# Nanobody variants against a RusA family endodeoxyribonuclease

The target was the RusA family crossover junction endodeoxyribonuclease of *Acidaminococcus fermentans*.

Target sequence: MAEREGDVYVFIIKGRPITKKNSSRWAGRGKLLPSASYKAYAQAALWQLKQQMRAQGLDPSGREPIPYAMAVTCHYWMPNRQSWPDLVGLLQATSDILQEAGIIQDDGLIVDYGNSHIEGISKENPKVDITIRTIPPGDPVYKINPKLKGVKE

Starting nanobody, numbered sequentially along the chain: QVQLQESGGGLVQAGGSLRLSCAASGSIGEILFRGWYRQAPGKQRELVAAITDSGNPVYANSVKGRFTISRDNAANTVYLQMNSLKPEDTAVYYCNVLLEDADGDLDAYWGQGTQVTVSS

The predicted pose of the binder on its target:
Amino acid sequence: MAEREGDVYVFIIKGRPITKKNSSRWAGRGKLLPSASYKAYAQAALWQLKQQMRAQGLDPSGREPIPYAMAVTCHYWMPNRQSWPDLVGLLQATSDILQEAGIIQDDGLIVDYGNSHIEGISKENPKVDITIRTIPPGDPVYKINPKLKGVKE
Amino acid sequence: QVQLQESGGGLVQAGGSLRLSCAASGSIGEILFRGWYRQAPGKQRELVAAITDSGNPVYANSVKGRFTISRDNAANTVYLQMNSLKPEDTAVYYCNVLLEDADGDLDAYWGQGTQVTVSS
Repeated sequence: MAEREGDVYVFIIKGRPITKKNSSRWAGRGKLLPSASYKAYAQAALWQLKQQMRAQGLDPSGREPIPYAMAVTCHYWMPNRQSWPDLVGLLQATSDILQEAGIIQDDGLIVDYGNSHIEGISKENPKVDITIRTIPPGDPVYKINPKLKGVKE
Repeated sequence: QVQLQESGGGLVQAGGSLRLSCAASGSIGEILFRGWYRQAPGKQRELVAAITDSGNPVYANSVKGRFTISRDNAANTVYLQMNSLKPEDTAVYYCNVLLEDADGDLDAYWGQGTQVTVSS
């Protein structure tokens, strides 16, 4: 049992934490687009994460994302009190970015956000610190959560 | 160009303690992350402990309560205090630093590793 503990990964995204904007732009053909500010944040985040993936033994091309259930803890620092985001929006944005980067296979594998919260204000260094803890396939969560059916050992 | 110098490994009996050190020198920019990883024979490298620039430590579940990561920013040094050592802690321990250079690029640096052997 000691050999079956989950893995831990730490990532940092520098920059003002931002949600996907609630107001979307029409792209025609009935499609909605994420805001320009979200797109810029996500592109910068993906760039930052590729270097950190390499350092932690993950494929920076995203070909071998983490395929297990996991707990993801996010601690956010905002640069000021303006446009204060909802925590749920921040968590969704961060989870989508982790998936887009190929760090995790599917954000539906996140079963626990732990002690995630907005830590405070840092004018000079707004960021999110991200801790990922995988849950080994023997855990009871794999038996009861239908979104985890088909997760391989 | 950054160099990492690890020290403090060795042979110790179960229940004993060791303190690992990793000093960074050279053209050190903004340090985002300092971590200790380990790799036992036949196993994949795993994170043991990390501390980000916010100062909050993260530990693998297998070492919580026994290991403590700390840093000395003036000396650009990170430490791993390992107490209550067990034979399953036997591994090569690696220091890792992630830093941002002047161009905003992130660079990761690794030490050469130090052997920790815990006898029963």

All structures were predicted, and every verdict on binding was computed from them rather than measured.

## CDR contacts with the target's strands and helix

The first variant combined L32V, V58L and E100F. In the starting nanobody, L32 lay against target K14, V58 rested on target V10, and E100 formed a salt bridge with K14. The set was computed to be strongly unfavorable. No reliable pose emerged, so the loss of the salt bridge was only one possible cause, and the starting sequence remained the working design.

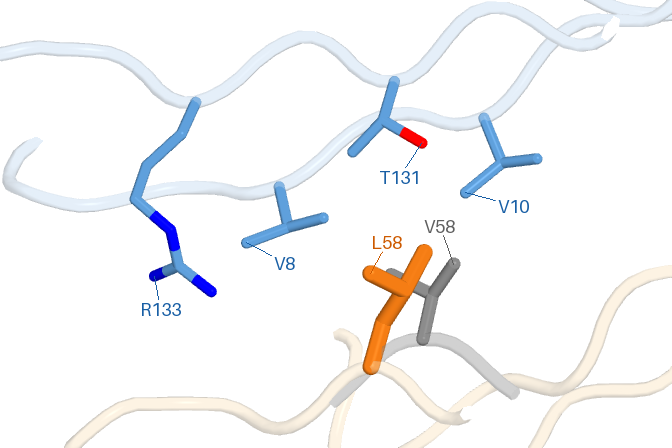
V58L near target V8, V10, T131 and R133, with the old side chain gray, the new one orange and target residues blue. Each close-up shows one of several predicted models, with close polar atoms joined by dashes; the text follows the consensus of the predictions, so the two can differ.

L106A shortened a CDR3 leucine that leaned on Q48 in a target helix. This mutation was computed to be unfavorable and was dropped. The alanine touched target Q51 instead, and was probably too small to cover the surface that leucine had buried.

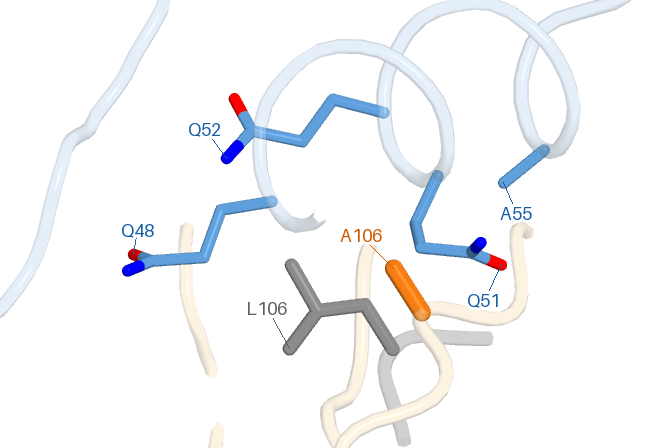
L106A beside target Q48, Q51, Q52 and A55.

The next variant paired D53T and S54D in CDR2 with L106K. D53 had a hydrogen bond to target N125 and a salt bridge to K127, S54 touched target W77 and hydrogen-bonded to D129, and L106 met target Q48. The computed effect was strongly unfavorable, and the variant was discarded. The complex could not be modelled with confidence. Moving a negative charge away from K127 and toward D129 may have contributed.

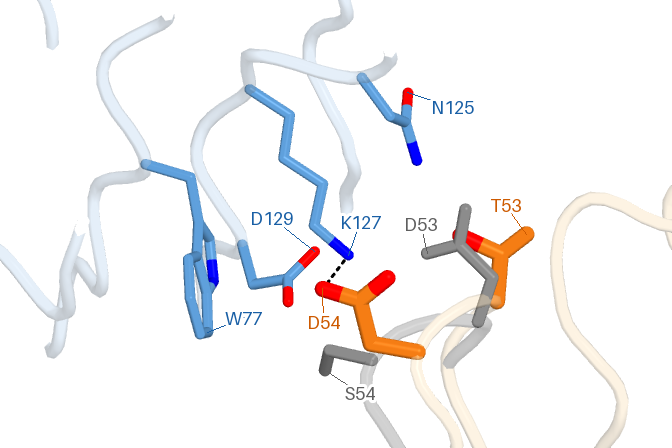
D53T and S54D with target W77, N125, K127 and D129.

E30G, T52D and V58I were introduced together. E30 in CDR1 formed a salt bridge with target K14, T52 contacted target I12 and hydrogen-bonded to D129, and V58 covered target V10. This combination was computed to be strongly unfavorable and was not retained. It yielded no dependable pose, although an aspartate placed between a hydrophobic side chain and another carboxylate was a plausible liability.

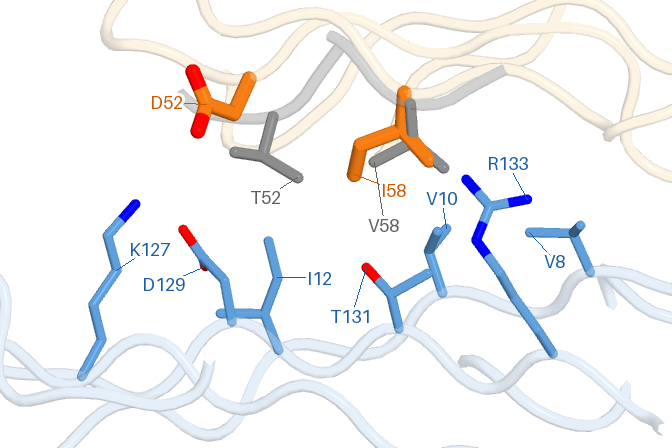
T52D and V58I facing target V8, V10, I12, K127, D129, T131 and R133.

## CDR2 and the strand face around target V10

A50Y enlarged a CDR2 alanine that only grazed target V10. On its own, it was computed to be strongly unfavorable and was rejected. The tyrosine reached V10, but the hydrogen bonds from binder T52 to target D129 and from binder D53 to target N125 disappeared. The ring probably pushed CDR2 out of position.

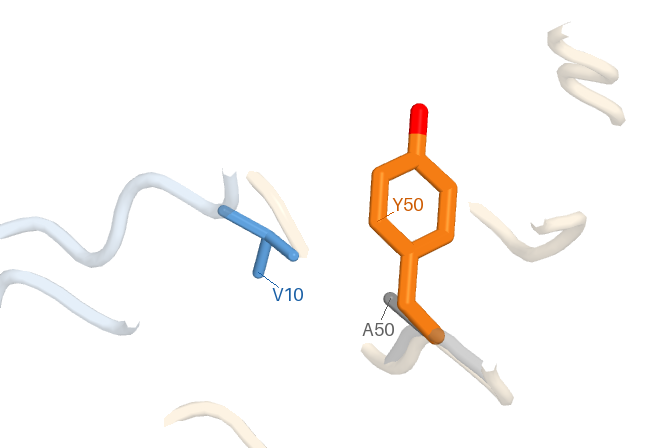
A50Y next to target V10.

E30D, T52L and S54R altered the salt bridge to target K14 and both hydrogen-bond partners of target D129. The computed result was neutral, leaving the working design unchanged. D30 made no lasting contact, L52 spread across target V10, I12 and D129, and R54 stayed against target W77. Binder Y37, L47 and N61 also gained contacts. Added nonpolar burial may have offset the lost polar interactions.

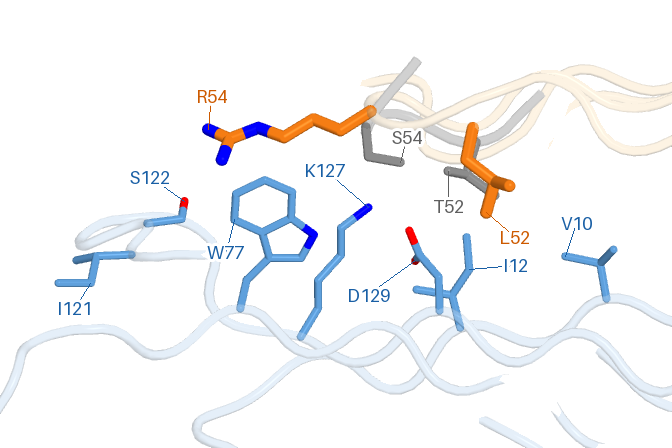
T52L and S54R among target V10, I12, W77, K127 and D129.

Another variant carried T52E, E100Y and A108F. T52 sat against target I12 and D129, E100 paired with target K14, and A108 in CDR3 skimmed target A55. Together they were computed to be strongly unfavorable and were set aside. E52 hydrogen-bonded to target H75 but lay near the acidic E119 and D129, suggesting repulsion. Y100 touched target K14 without the charge pairing, and F108 met target Q51 and Q52. Binder S54 lost its bond to D129, and L106 left target Q48.

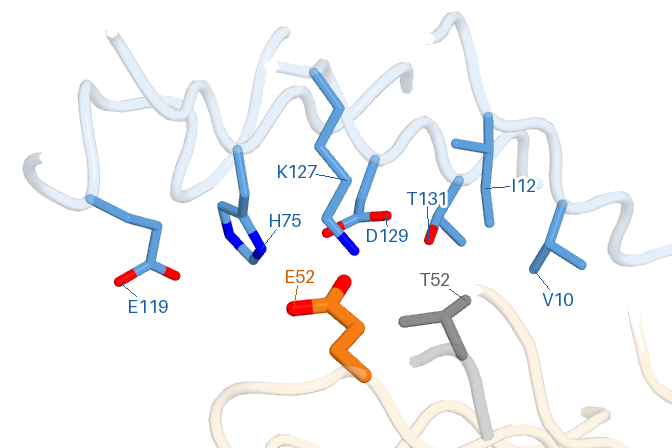
T52E with target I12, H75, E119 and D129.

A50L placed a branched aliphatic side chain where alanine had made marginal contact with target V10. The change was computed to be unfavorable, so alanine stayed. Leucine pressed against V10, while framework W110 lost contact with target A55. As with tyrosine, extra bulk here appeared to displace other parts of the nanobody.

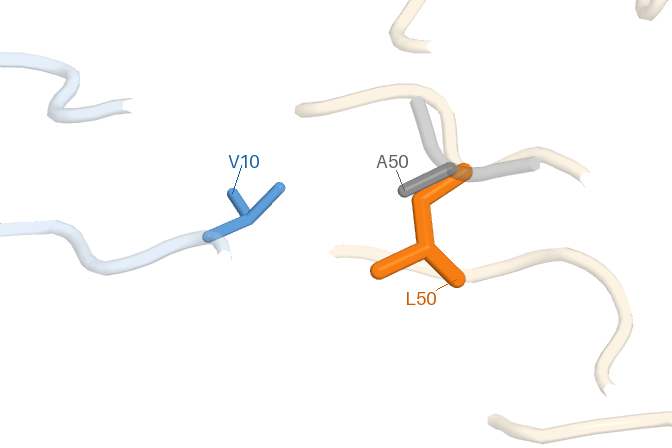
A50L next to target V10.

## The region around target K14, N125 and H75

E30R reversed the charge of a CDR1 residue that formed a salt bridge with target K14. The mutation was computed to be favorable, and this variant became the working design. Despite lying near the positive K14, the arginine rested against target N125 and hydrogen-bonded to it. That new contact apparently outweighed the lost pairing, perhaps because binder E100 still engaged K14.

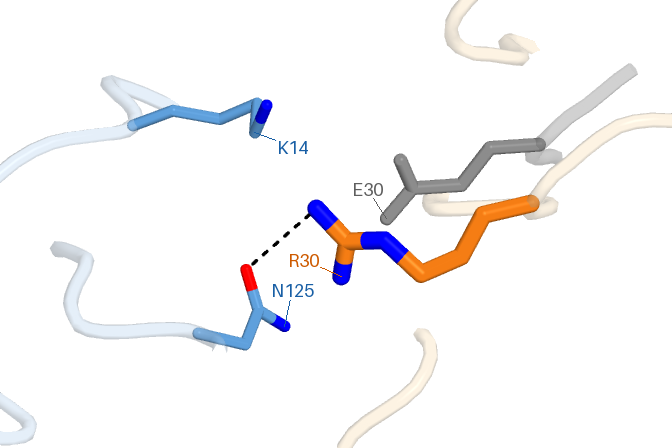
E30R with target K14 and N125.

N56F, E100Y and L106Y added aromatic rings to this design. N56 in CDR2 brushed target H75, W77 and E119, E100 paired with target K14, and L106 touched target Q48. The computed outcome was unfavorable, and none was kept. F56 lay against H75 and W77, and Y106 contacted target W47, Q48, Q51 and Q52, hydrogen-bonding to Q48 and Q52. However, Y100 had no stable partner, and binder R30, F33 and S54 each lost an interaction. These losses, including the K14 salt bridge, may have outweighed the gains.

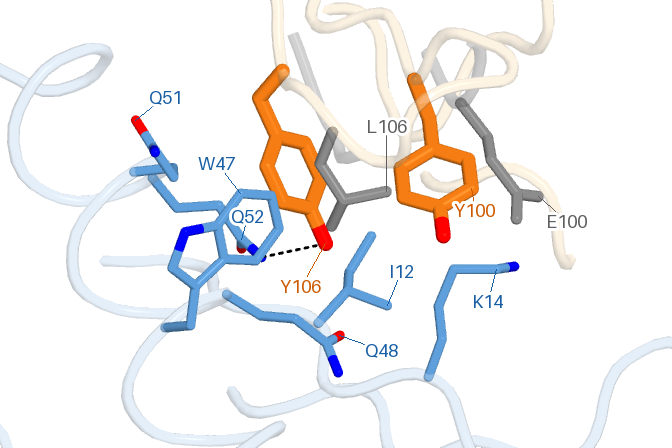
E100Y and L106Y with target I12, K14, W47, Q48, Q51 and Q52.

L32Y, T52F and N56R replaced a leucine against target K14, a threonine against target I12 and D129, and the loosely engaged asparagine near target H75. This set was computed to be favorable and entered the working design. Y32 spanned target I12, K14, N125 and K127 and hydrogen-bonded to N125, while binder R30 lost its own bond there. F52 covered target V10, I12 and D129. R56 hydrogen-bonded to H75 and formed a salt bridge with target E119. Broader burial and the new charge pair probably compensated for the loss of both hydrogen bonds to D129, although no mutation was isolated.

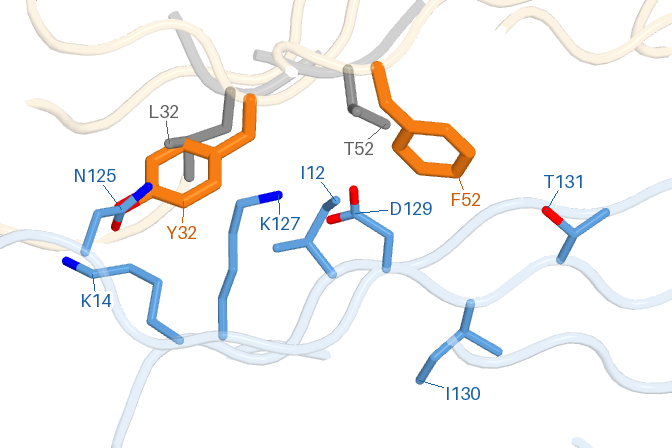
L32Y and T52F with target I12, K14, N125, K127 and D129.

## Target V10 and I12 and the neighboring helix

R30K, F52N and L98P were then combined. R30 touched target N125, F52 covered target V10, I12 and D129, and L98 in CDR3 bridged target I12 and Q52. The variant was computed to be strongly unfavorable and went no further. K30 scarcely reached N125, N52 kept only a hydrogen bond to D129, and P98 had no persistent contact. Uncovering the hydrophobic patch was a likely cause, and proline may also have distorted CDR3.

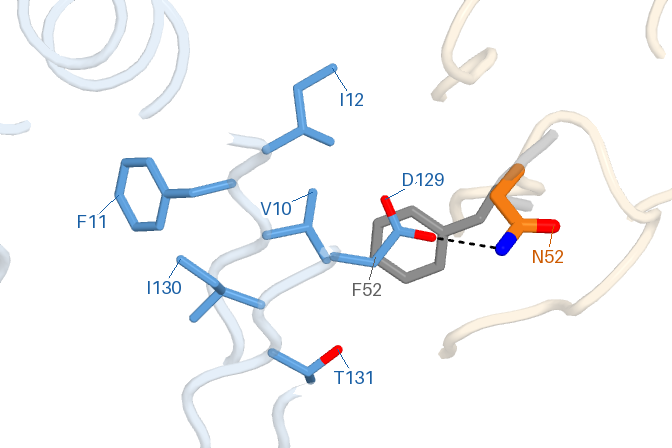
F52N facing target V10, F11, I12 and D129.

V58A, D107H and A108N changed a valine lying on target V10 and T131 and two CDR3 residues in faint contact with target Q51. Their computed effect was neutral, and they were not adopted. A58 largely withdrew from the strands, whereas H107 hydrogen-bonded to Q51, N108 met target A55, and binder A50 settled against V10. Gains and losses may have cancelled.

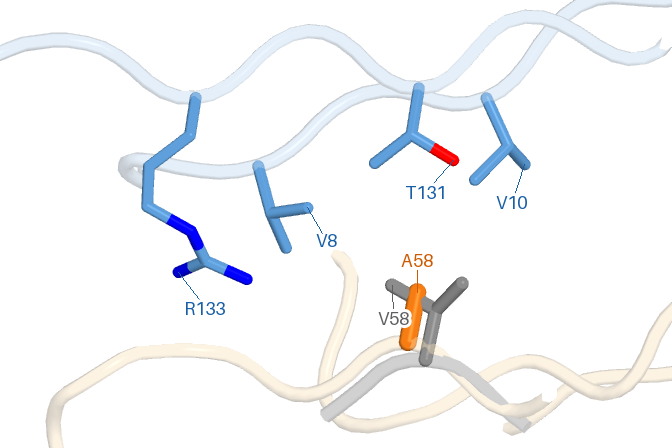
V58A near target V8, V10, T131 and R133.

F33I, D103E and A108I followed. F33 in CDR1 contacted target V10 and I12, D103 in CDR3 had no regular partner, and A108 lay just within reach of target Q51 and A55. The combination was computed to be favorable and became the working design. I33 touched target F11 as well as V10 and I12, and I108 nestled against target Q51 and Q52. Binder A50 met V10, and the L106 backbone hydrogen-bonded to Q51. Since E103 remained unengaged, a closer fit of the isoleucines was the likelier explanation.

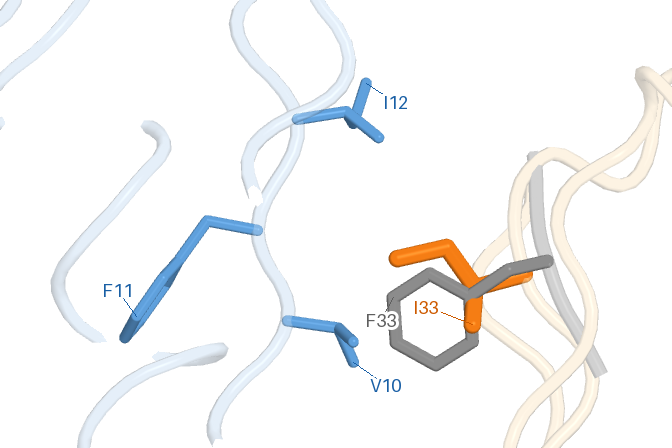
F33I against target V10, F11 and I12.

R30L, E103D and D105N changed the arginine against target N125 and two CDR3 acids without consistent target contacts. The variant was computed to be neutral, so the working design stood. L30 still touched N125, and D103 and N105 stayed free. Framework K43 and N61 gained contacts with target E5 and D7, respectively. With binder Y32 bonding to N125, position 30 apparently did not need a charge.

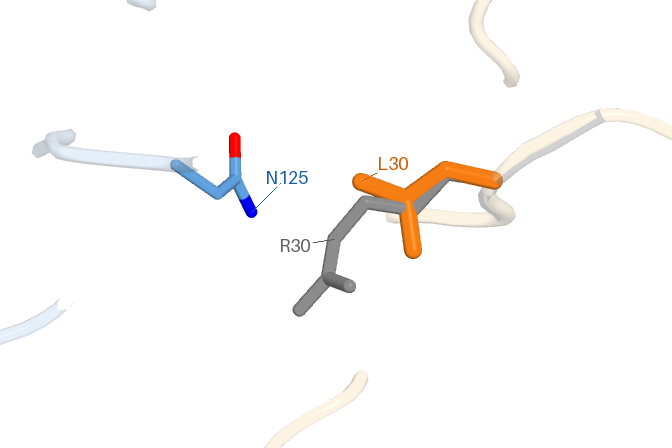
R30L beside target N125.

## Requirements of the interface

The best design carried E30R, L32Y, F33I, T52F, N56R, D103E and A108I. It was computed to be far more favorable than the start, with a confidently predicted interface.

Final nanobody: QVQLQESGGGLVQAGGSLRLSCAASGSIGRIYIRGWYRQAPGKQRELVAAIFDSGRPVYANSVKGRFTISRDNAANTVYLQMNSLKPEDTAVYYCNVLLEDAEGDLDIYWGQGTQVTVSS

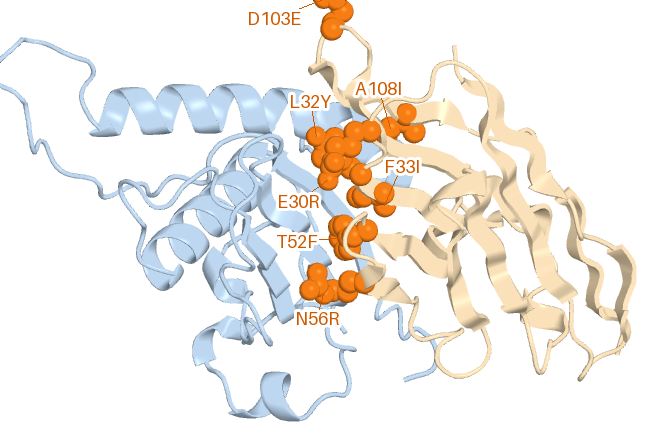
The final complex, with the target pale blue, the nanobody pale orange and side chains differing from the start as orange spheres.

The predictions favored hydrophobic cover over target V10 and I12, supplied by binder I33 and F52 with support from L47 and V58. Aliphatic L98, L106 and I108 lined the target helix around Q48, Q51 and Q52. At the rim, the preferred design paired binder R56 with target E119, D53 with K127, and E100 with K14. Binder Y32 hydrogen-bonded to target N125, and arginine or leucine at binder position 30 could lie against it.

Single mutations argued against enlarging binder A50 or trimming L106 to alanine. Combined mutations, which gave less certain evidence, argued against aspartate, glutamate or asparagine at binder position 52 and against exchanging E100 for an aromatic residue. Overall, the predictions favored a closely fitted nonpolar center edged by complementary charges, with no added acid beside target D129.